# Fitting a Helical Minibinder to a DUF1440 Protein

A surface that mixes oily and polar groups poses two problems at once. A partner must fit the nonpolar side chains closely enough to displace water, while compensating any polar group it covers. The site in this case, on a DUF1440 domain-containing protein from the Terrabacteria group, consisted largely of aliphatic and aromatic residues on helices, along with asparagine, threonine and a loop bearing an arginine.

Target sequence: MANAYKKIIVTGIVGGFLGGAVKMGWEALLPPRTPKREEEPPPMTMLNQLHLPDSIKNATYHYNGNDIPLTVMGVHYGFSIANALFYAVLAEKYPKVTCLRGAIFGIVVNVAFHEYLLPMLKLTPKVEDLPKEERLSELFGHIVWMNTIDYVHEATK

Starting binder, 65 residues: ELSYAEIVFRFLRSFFRLLRRFRRGEISFDEFERRYDDIARRFADREIRFFPRLLRFFLHHHFGQ

Here is the predicted structure of the unmutated complex.
């Protein structure tokens, strides 16, 4: 029992952070929101819908010549860590959720969020209105995201 | 050491090659699963070893442009 708790915490925090970093790198190379559509990132759209002050929504931290968008990054990594914790809890109880090194779980998360939840909340366009290259980037971005999280989970065994 | 783009495109190339063999019936789902596990493990290992440079790559690409 104590070992399961430790495995969940390590997978959630380390896996979520590394997975989030991998997903951001993936999106930098293969953007799921191409510049030609000028789409606002869903975290920023969500913050606007919550009517948060501009000082919070646009918070930045200047580091080594760069302005890092703290609030958007916080939402991204917070979600990744929360998801990794959830995945680890499920994987301990239902080992089959690790099918294809977490890829199936990543596909499910992608479909549930980007094809249903986010369009329903008006955070993103309807999936049928998105270019195919952007949809593929989101799909494989979630696959490699979960491959990374599962890799950390396996390392805890 | 591989560049980040090479890590990503090696994953994609391996995956689509494997998927094509499965779609053609050349391998069973069990064999697809075993080979995908190998591909995914190699990708994750390369990403984790690339991690210090990944953060630099991200900062440059998203905030240095």
């Amino acid at each position: 029992m104590a070992n399961a708790y430790k495995k969940i915490i390590v997978t959630g925090i380390v896996g979520g952070f590394l997975g989030g970093a991998v997903k951001m790198g993936w999106e930098a190379l293969l953007p799921p929101r191409t510049p030609k559509r000028e789409e606002e990132p869903p975290p920023m759209t969500m913050l606007n819908q919550l009517h948060l002050p501009d000082s919070i929504k646009n918070a930045t931290y200047h580091y080594n010549g760069n302005d890092i968008p703290l609030t958007v990054m916080g939402v991204h990594y917070g979600f990744s860590i929360a998801n990794a914790l959830f995945y680890a809890v499920l994987a301990e109880k239902y080992p089959k959720v690790t099918c294809l090194r977490g890829a199936i779980f990543g596909i499910v998360v992608n479909v549930a969020f980007h094809e249903y939840l986010l369009p329903m909340l008006k955070l993103t366009p309807k999936v049928e209105d998105l270019p195919k290259e952007e949809r593929l980037s989101e799909l494989f971005g979630h696959i490699v995201w979960m491959n990374t999280i599962d890799y950390v989970h396996e390392a805890t065994k | 050491e591989l560049s980040y783009a090479e890590i990503v495109f090696r994953f994609l190339r391996s995956f689509f090659r494997l998927l094509r063999r499965f779609r053609r019936g050349e391998i069973s789902f069990d064999e697809f699963e075993r080979r995908y596990d190998d591909i995914a493990r190699r990708f994750a290992d390369r990403e984790i070893r690339f991690f210090p440079r990944l953060l630099r790559f991200f900062l440059h690409h998203h905030f240095g442009q």

All structures were computed, so every effect on binding is a prediction rather than a measurement. Each design was made from the best one so far, called the baseline, and compared with it. Target residues are identified as such throughout; all others belong to the binder.

## 1. F43->P and E47->V

Introduced into the starting binder, F43->P and E47->V produced a loss in predicted binding. Neither sequence could be placed reliably on the target, so contacts offered no explanation. Both positions lay in the second helix, which proline, lacking a backbone amide hydrogen, may have disrupted. The starting sequence remained the baseline.

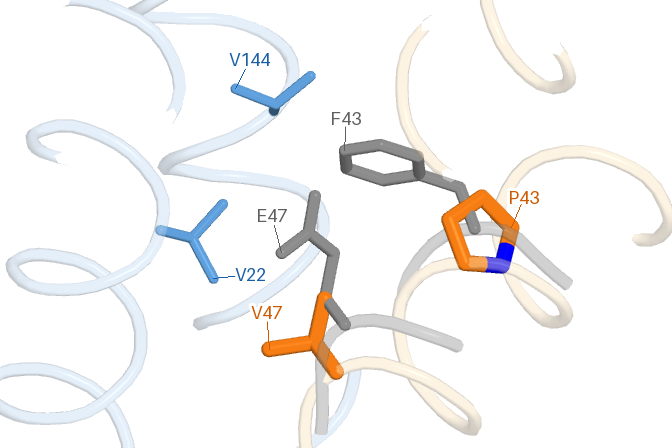
E47->V and F43->P with target V22 and V144, showing old side chains in gray, new ones in orange and target residues in blue. Only one of the repeated predictions is pictured each time, with dashes for its possible hydrogen bonds; a bond that most other predictions lack is treated as absent in the text.

## 2. A44->V and E47->Q

For the variant with A44->V and E47->Q, predicted binding grew stronger, and a well-defined complex emerged. On the second helix, V44 packed against target N147, T148 and Y151, while Q47 rested on target V22. Valine plausibly filled space that alanine could not, and a neutral amide should be easier to bury beside a hydrocarbon than a carboxylate. Their contributions were not separated, and both entered the baseline.

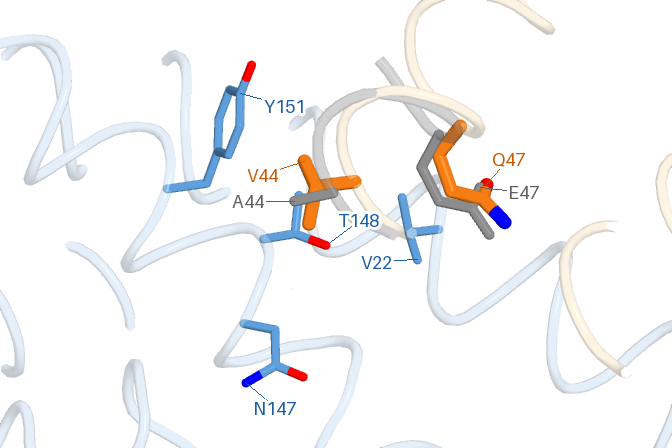
A44->V and E47->Q with target V22, N147, T148 and Y151.

## 3. Y4->L, F15->M and F51->L

Together, Y4->L, F15->M and F51->L appeared to hurt predicted binding severely. In the baseline's first helix, Y4 lay against target G25 and hydrogen-bonded to the backbone of target W26, while F15 met target F140. On the second, F51 touched target L18. The variant had no dependable placement and was discarded, suggesting that hydrophobicity alone could not replace at least one of these rings.

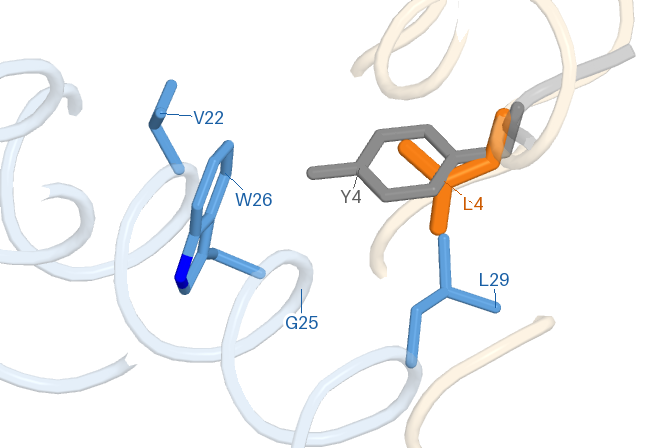
Y4->L with target V22, G25, W26 and L29.

## 4. D37->E and R41->Y

Placed in the baseline's second helix, D37->E and R41->Y produced a large loss in predicted binding. D37 had formed a salt bridge with target R101, while R41 had held a like charge near that arginine. Although the changes kept the acid and removed the repulsion, the complex became uncertain. Glutamate's extra methylene or tyrosine's bulk may have fitted poorly, and neither was kept.

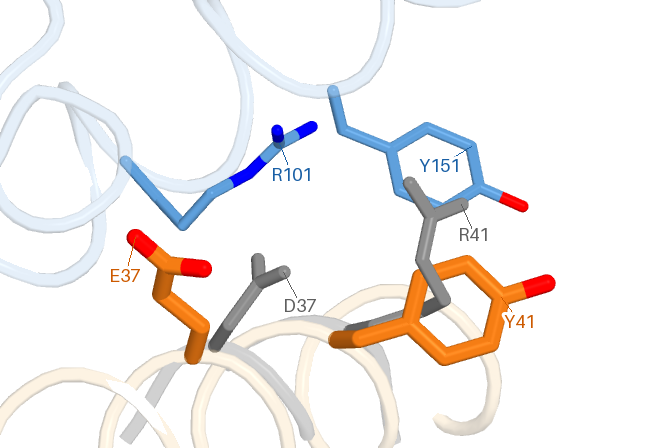
D37->E and R41->Y with target R101 and Y151.

## 5. E33->L and D37->Q

With E33->L and D37->Q, the computed strength of binding shrank sharply. Both acids had faced a target loop, E33 against its L100 and D37 paired with its R101. Glutamine cannot form a salt bridge, which offered a possible cause, but the variant gave no reliable geometry in which to judge either change. The baseline stood.

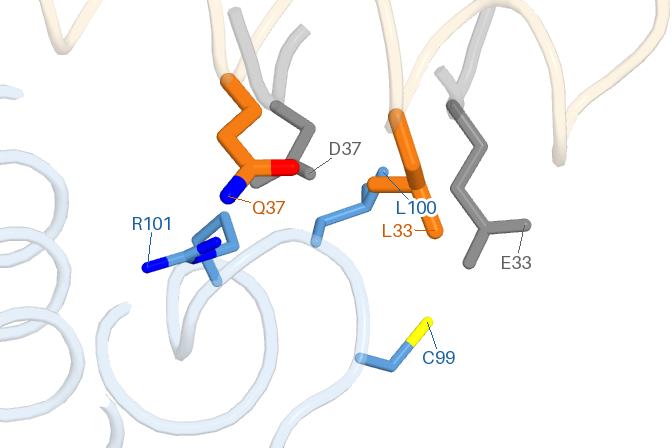
D37->Q and E33->L, superimposed on the earlier design's pose, with target C99, L100 and R101.

## 6. D45->E and I48->V

The pair D45->E and I48->V seemed to weaken modeled binding. From successive turns of the second helix, D45 and I48 had both packed against target Y151, with D45 also hydrogen-bonding to it. Lengthening one side chain and shortening the other left no clear binding mode, hinting that reach mattered here even when chemical character was preserved. Both changes were dropped.

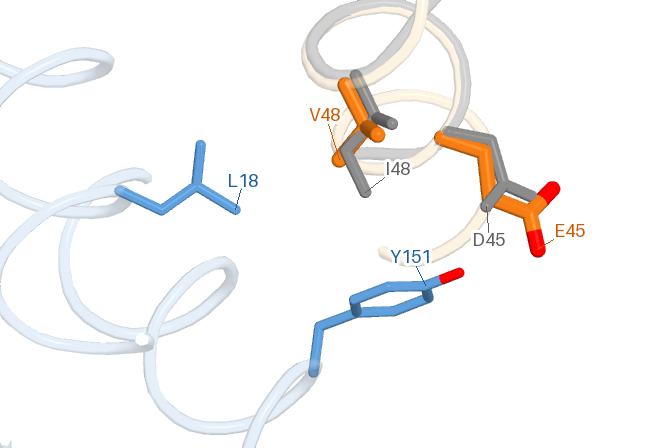
D45->E and I48->V with target L18 and Y151.

## 7. Y4->T and A5->M

Made near the start of the first helix, Y4->T and A5->M caused a steep loss in predicted binding. Threonine was probably too short to reproduce tyrosine's contacts with target G25 and the backbone of target W26. Methionine may also have crowded target L29, where alanine had fitted. The variant could not be positioned with confidence and was set aside.

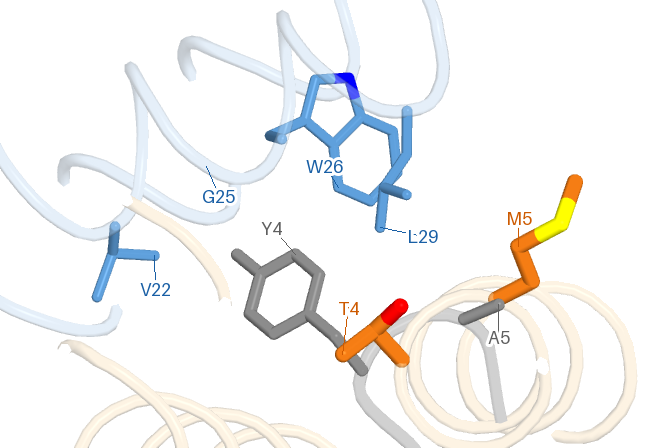
Y4->T and A5->M with target V22, G25, W26 and L29.

## 8. D37->E and D45->V

For the D37->E and D45->V variant, expected binding fell a long way. Valine's side chain could not replace the hydrogen bond from D45 to target Y151, and glutamate may have displaced the charge that paired with target R101. Either could explain why no trustworthy complex resulted. Both aspartates stayed in the baseline.

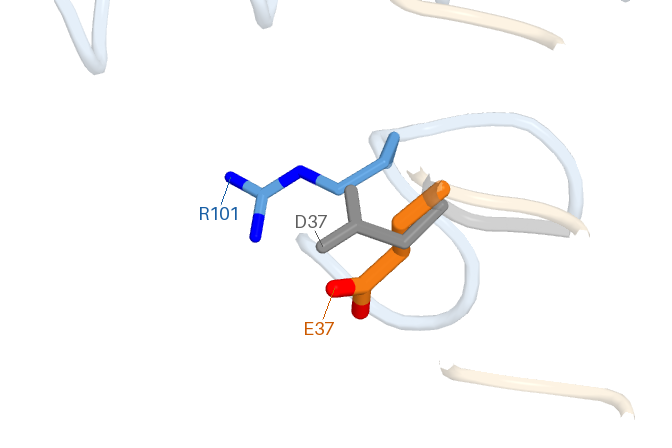
D37->E with target R101.

## 9. V8->A and D37->E

Combining V8->A with D37->E looked highly damaging to predicted binding. On the first helix, V8 had nestled against target W26 and L29, and alanine offered less surface to cover them. The variant lost its defined placement and was rejected. Every design containing D37->E had now fared badly, which cast suspicion on the longer acid without isolating it.

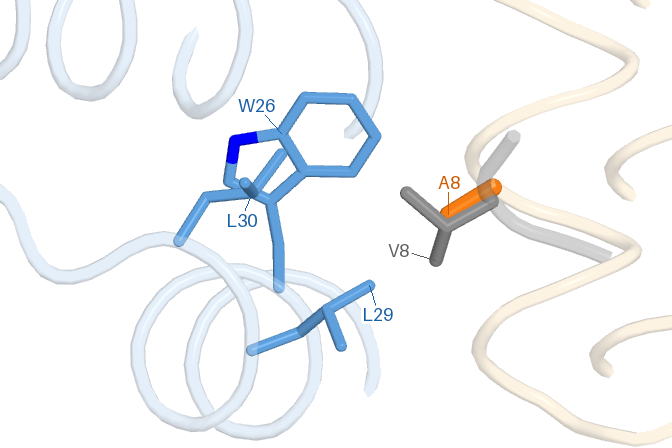
V8->A with target W26, L29 and L30.

## 10. Q47->L and I48->G

Introduced into the baseline, Q47->L and I48->G produced a large loss in computed binding. Leucine might in principle have suited target V22, which Q47 had touched. Glycine, however, removed the side chain that met target Y151 and probably loosened the second helix. With no reliable complex, leucine's own effect remained unknown, and neither change advanced.

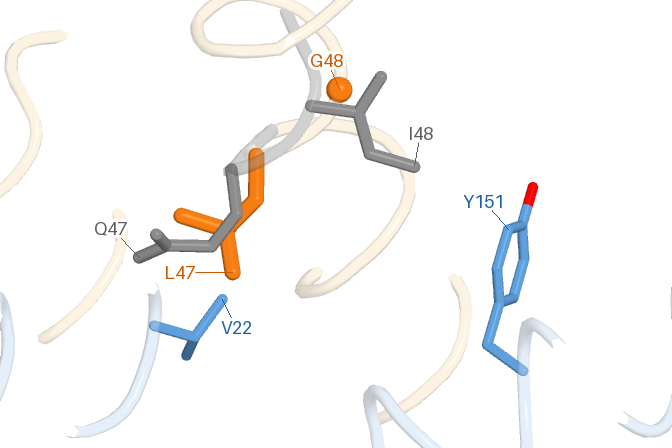
Q47->L and I48->G with target V22 and Y151.

## 11. Y4->F and D45->E

In the variant carrying Y4->F and D45->E, predicted affinity dropped steeply. Phenylalanine kept the ring but lacked the hydroxyl for bonding to the backbone of target W26, while glutamate lengthened the hydrogen-bond partner of target Y151. The binder's position became uncertain, suggesting that one or both bonds helped to locate it. The baseline was retained.

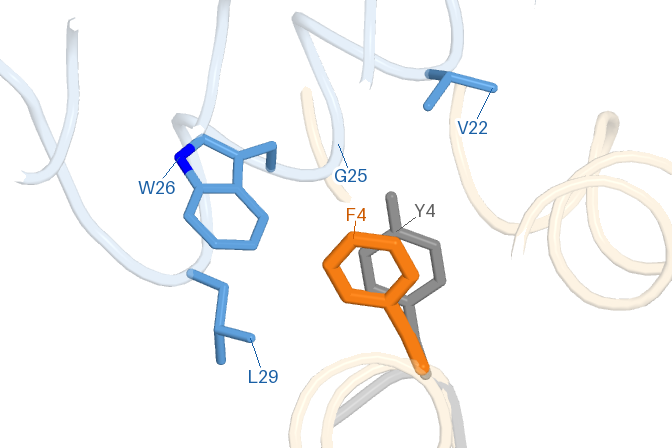
Y4->F with target V22, G25, W26 and L29.

## 12. F16->L, E33->R and V44->A

The changes F16->L, E33->R and V44->A appeared to impair predicted binding. They removed a ring from target F140, put a positive charge where E33 had touched target L100, and trimmed the valine that met target N147, T148 and Y151. The return to an ill-defined complex was consistent with a role for V44, though the other changes could have contributed. None was adopted.

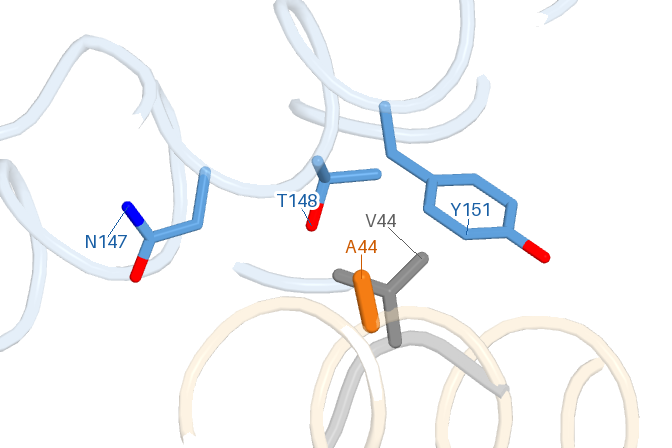
V44->A with target N147, T148 and Y151.

## 13. F16->D, Y36->N and A40->I

Applied together, F16->D, Y36->N and A40->I brought a severe loss in modeled binding. Aspartate placed a charge where F16 had met the nonpolar ring of target F140. On the second helix, Y36 had covered target L100 and A103 while hydrogen-bonding to target N147, a span probably beyond asparagine. A40 had sat against target R101 and N147, perhaps leaving little room for isoleucine. No credible arrangement emerged, and the design was discarded.

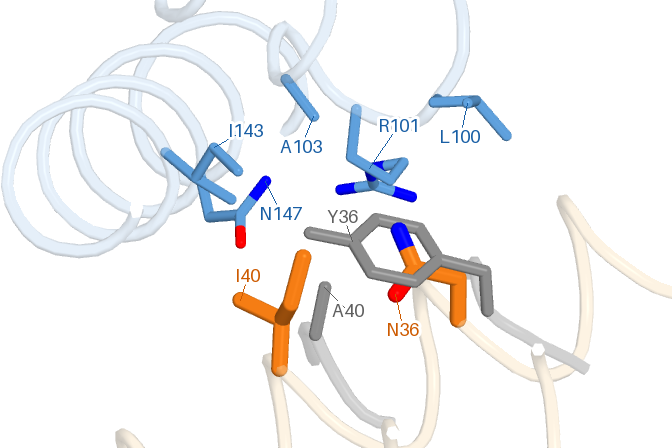
Y36->N and A40->I, superimposed on the earlier design's pose, with target L100, R101, A103, I143 and N147.

## 14. A5->Y and F43->W

For the A5->Y and F43->W variant, the predicted strength of binding shrank greatly. A5 had contacted target L29, and F43 had lodged among target V22, W26 and V144. Both replacements added bulk at positions already in contact, so overfilling was a reasonable inference, although the complex was too uncertain to show a clash. The baseline was unchanged.

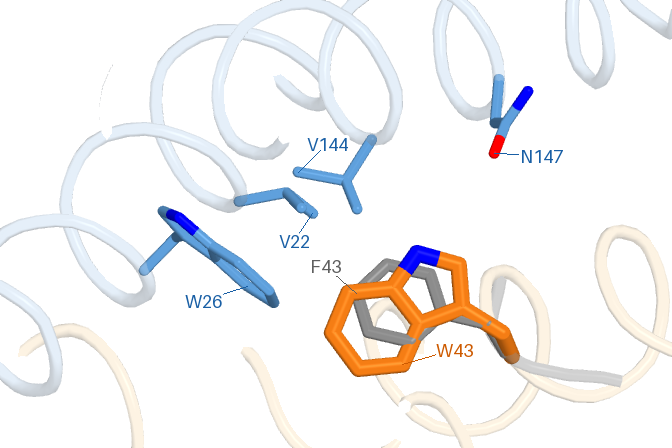
F43->W with target V22, W26, V144 and N147.

## 15. F11->Y, R24->N and R41->E

Together, F11->Y, R24->N and R41->E appeared to help predicted binding greatly. On the first helix, Y11 preserved phenylalanine's packing against target W26 and V144 and added a hydrogen bond to target N147. On the second, E41 replaced a like charge near target R101 with a salt bridge, and also touched target Y151. Position 24 made no persistent contact before or after.

The charge reversal and the added hydroxyl were both plausible sources of the gain, but neither was tested alone. All three changes passed into the new baseline.

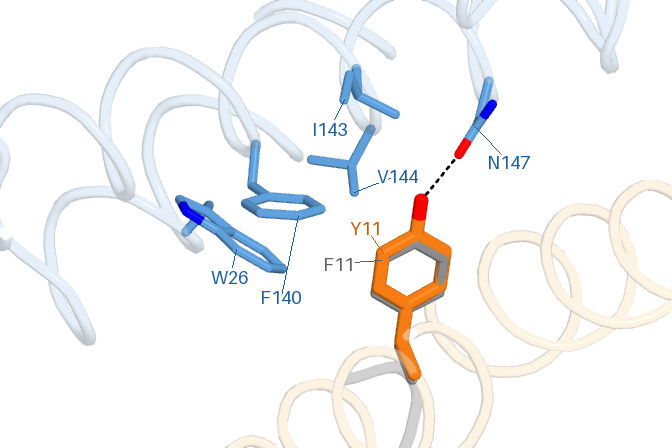
F11->Y with target W26, F140, I143, V144 and N147.

## 16. A5->R, E33->I and D45->R

Introduced into this baseline, A5->R, E33->I and D45->R produced a large loss in predicted binding. The new side chains still met target L29, L100 and Y151, respectively. However, position 45 lost its hydrogen bond to target Y151, and F9 lost contact with target L29. Arginine may have been a poor partner for that leucine, for the tyrosine, or for both. The changes were not kept.

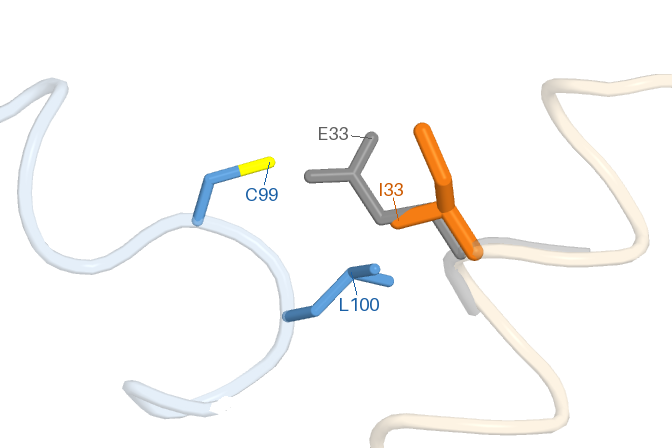
E33->I with target C99 and L100.

## 17. A5->R, D45->R and G64->H

With A5->R, D45->R and G64->H, computed binding weakened sharply. R5 only grazed target L29, and R45 lay against target Y151 without a hydrogen bond. Loop position 64, previously unengaged, now hydrogen-bonded to target N66. Y4 also gained a bond to the backbone of target G25, and F57 reached target A28 and L29. These additions did not compensate, pointing tentatively to one or both arginines shared with design 16. The baseline held.

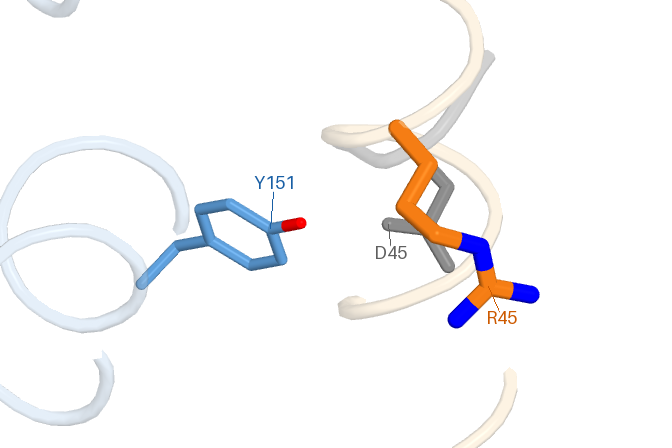
D45->R with target Y151.

## 18. E31->T and P52->A

The pair E31->T and P52->A seemed to strengthen predicted binding greatly. Neither of these second-helix positions contacted the target consistently, before or after. Elsewhere, I48 gained contact with target L18, F51 shifted from target L18 to target V22, and Y11 lost its hydrogen bond to target N147.

These contacts did not readily explain so large a gain. Replacing proline may have regularized the helix and let its neighbors settle, although a contribution from threonine could not be excluded. Both changes were retained.

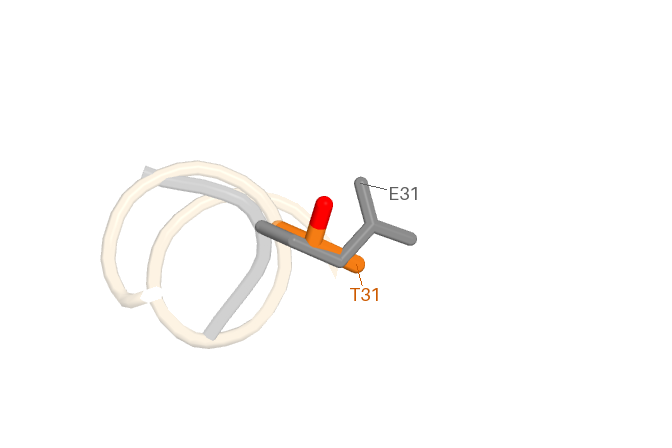
E31->T, with no target residue near enough to be drawn.

## The resulting binder

Design 18 was the best overall, with predicted binding far stronger than at the start. It carried F11->Y, R24->N, E31->T, R41->E, A44->V, E47->Q and P52->A.

Final sequence: ELSYAEIVFRYLRSFFRLLRRFRNGEISFDTFERRYDDIAERFVDRQIRFFARLLRFFLHHHFGQ

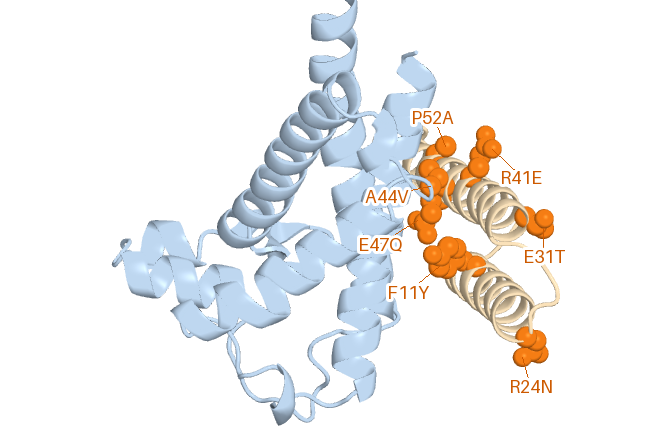
The final complex, with the target in pale blue, the binder in pale orange and side chains that differ from the start as orange spheres.

## What the target asked of a binder

The predictions favored a closely fitted nonpolar face across both helices. On the first, small A5, branched V8, and the larger F9, Y11 and L12 covered the region of target W26 and L29, while aromatic F15 and F16 met target F140. On the second, F43 lay among target V22, W26 and V144, and branched V44 and I48 met target Y151. Neutral Q47 and aromatic F51 covered target V22, while F58 and H62, never varied, reached target Y63.

The favored polar groups were tyrosine at 4 for the backbone of target V22 and W26, tyrosine at 36 for target N147, and aspartate at 45 for target Y151. Near target R101, the predictions preferred aspartate at 37 and glutamate at 41, although neither salt bridge was evident in the final model.

They disfavored designs that shrank contacting hydrophobic residues, enlarged positions 5, 40 or 43, replaced Y4, D37 or D45, or carried proline in the second helix. Because changes always came in groups, these preferences applied more firmly to combinations than to any single residue.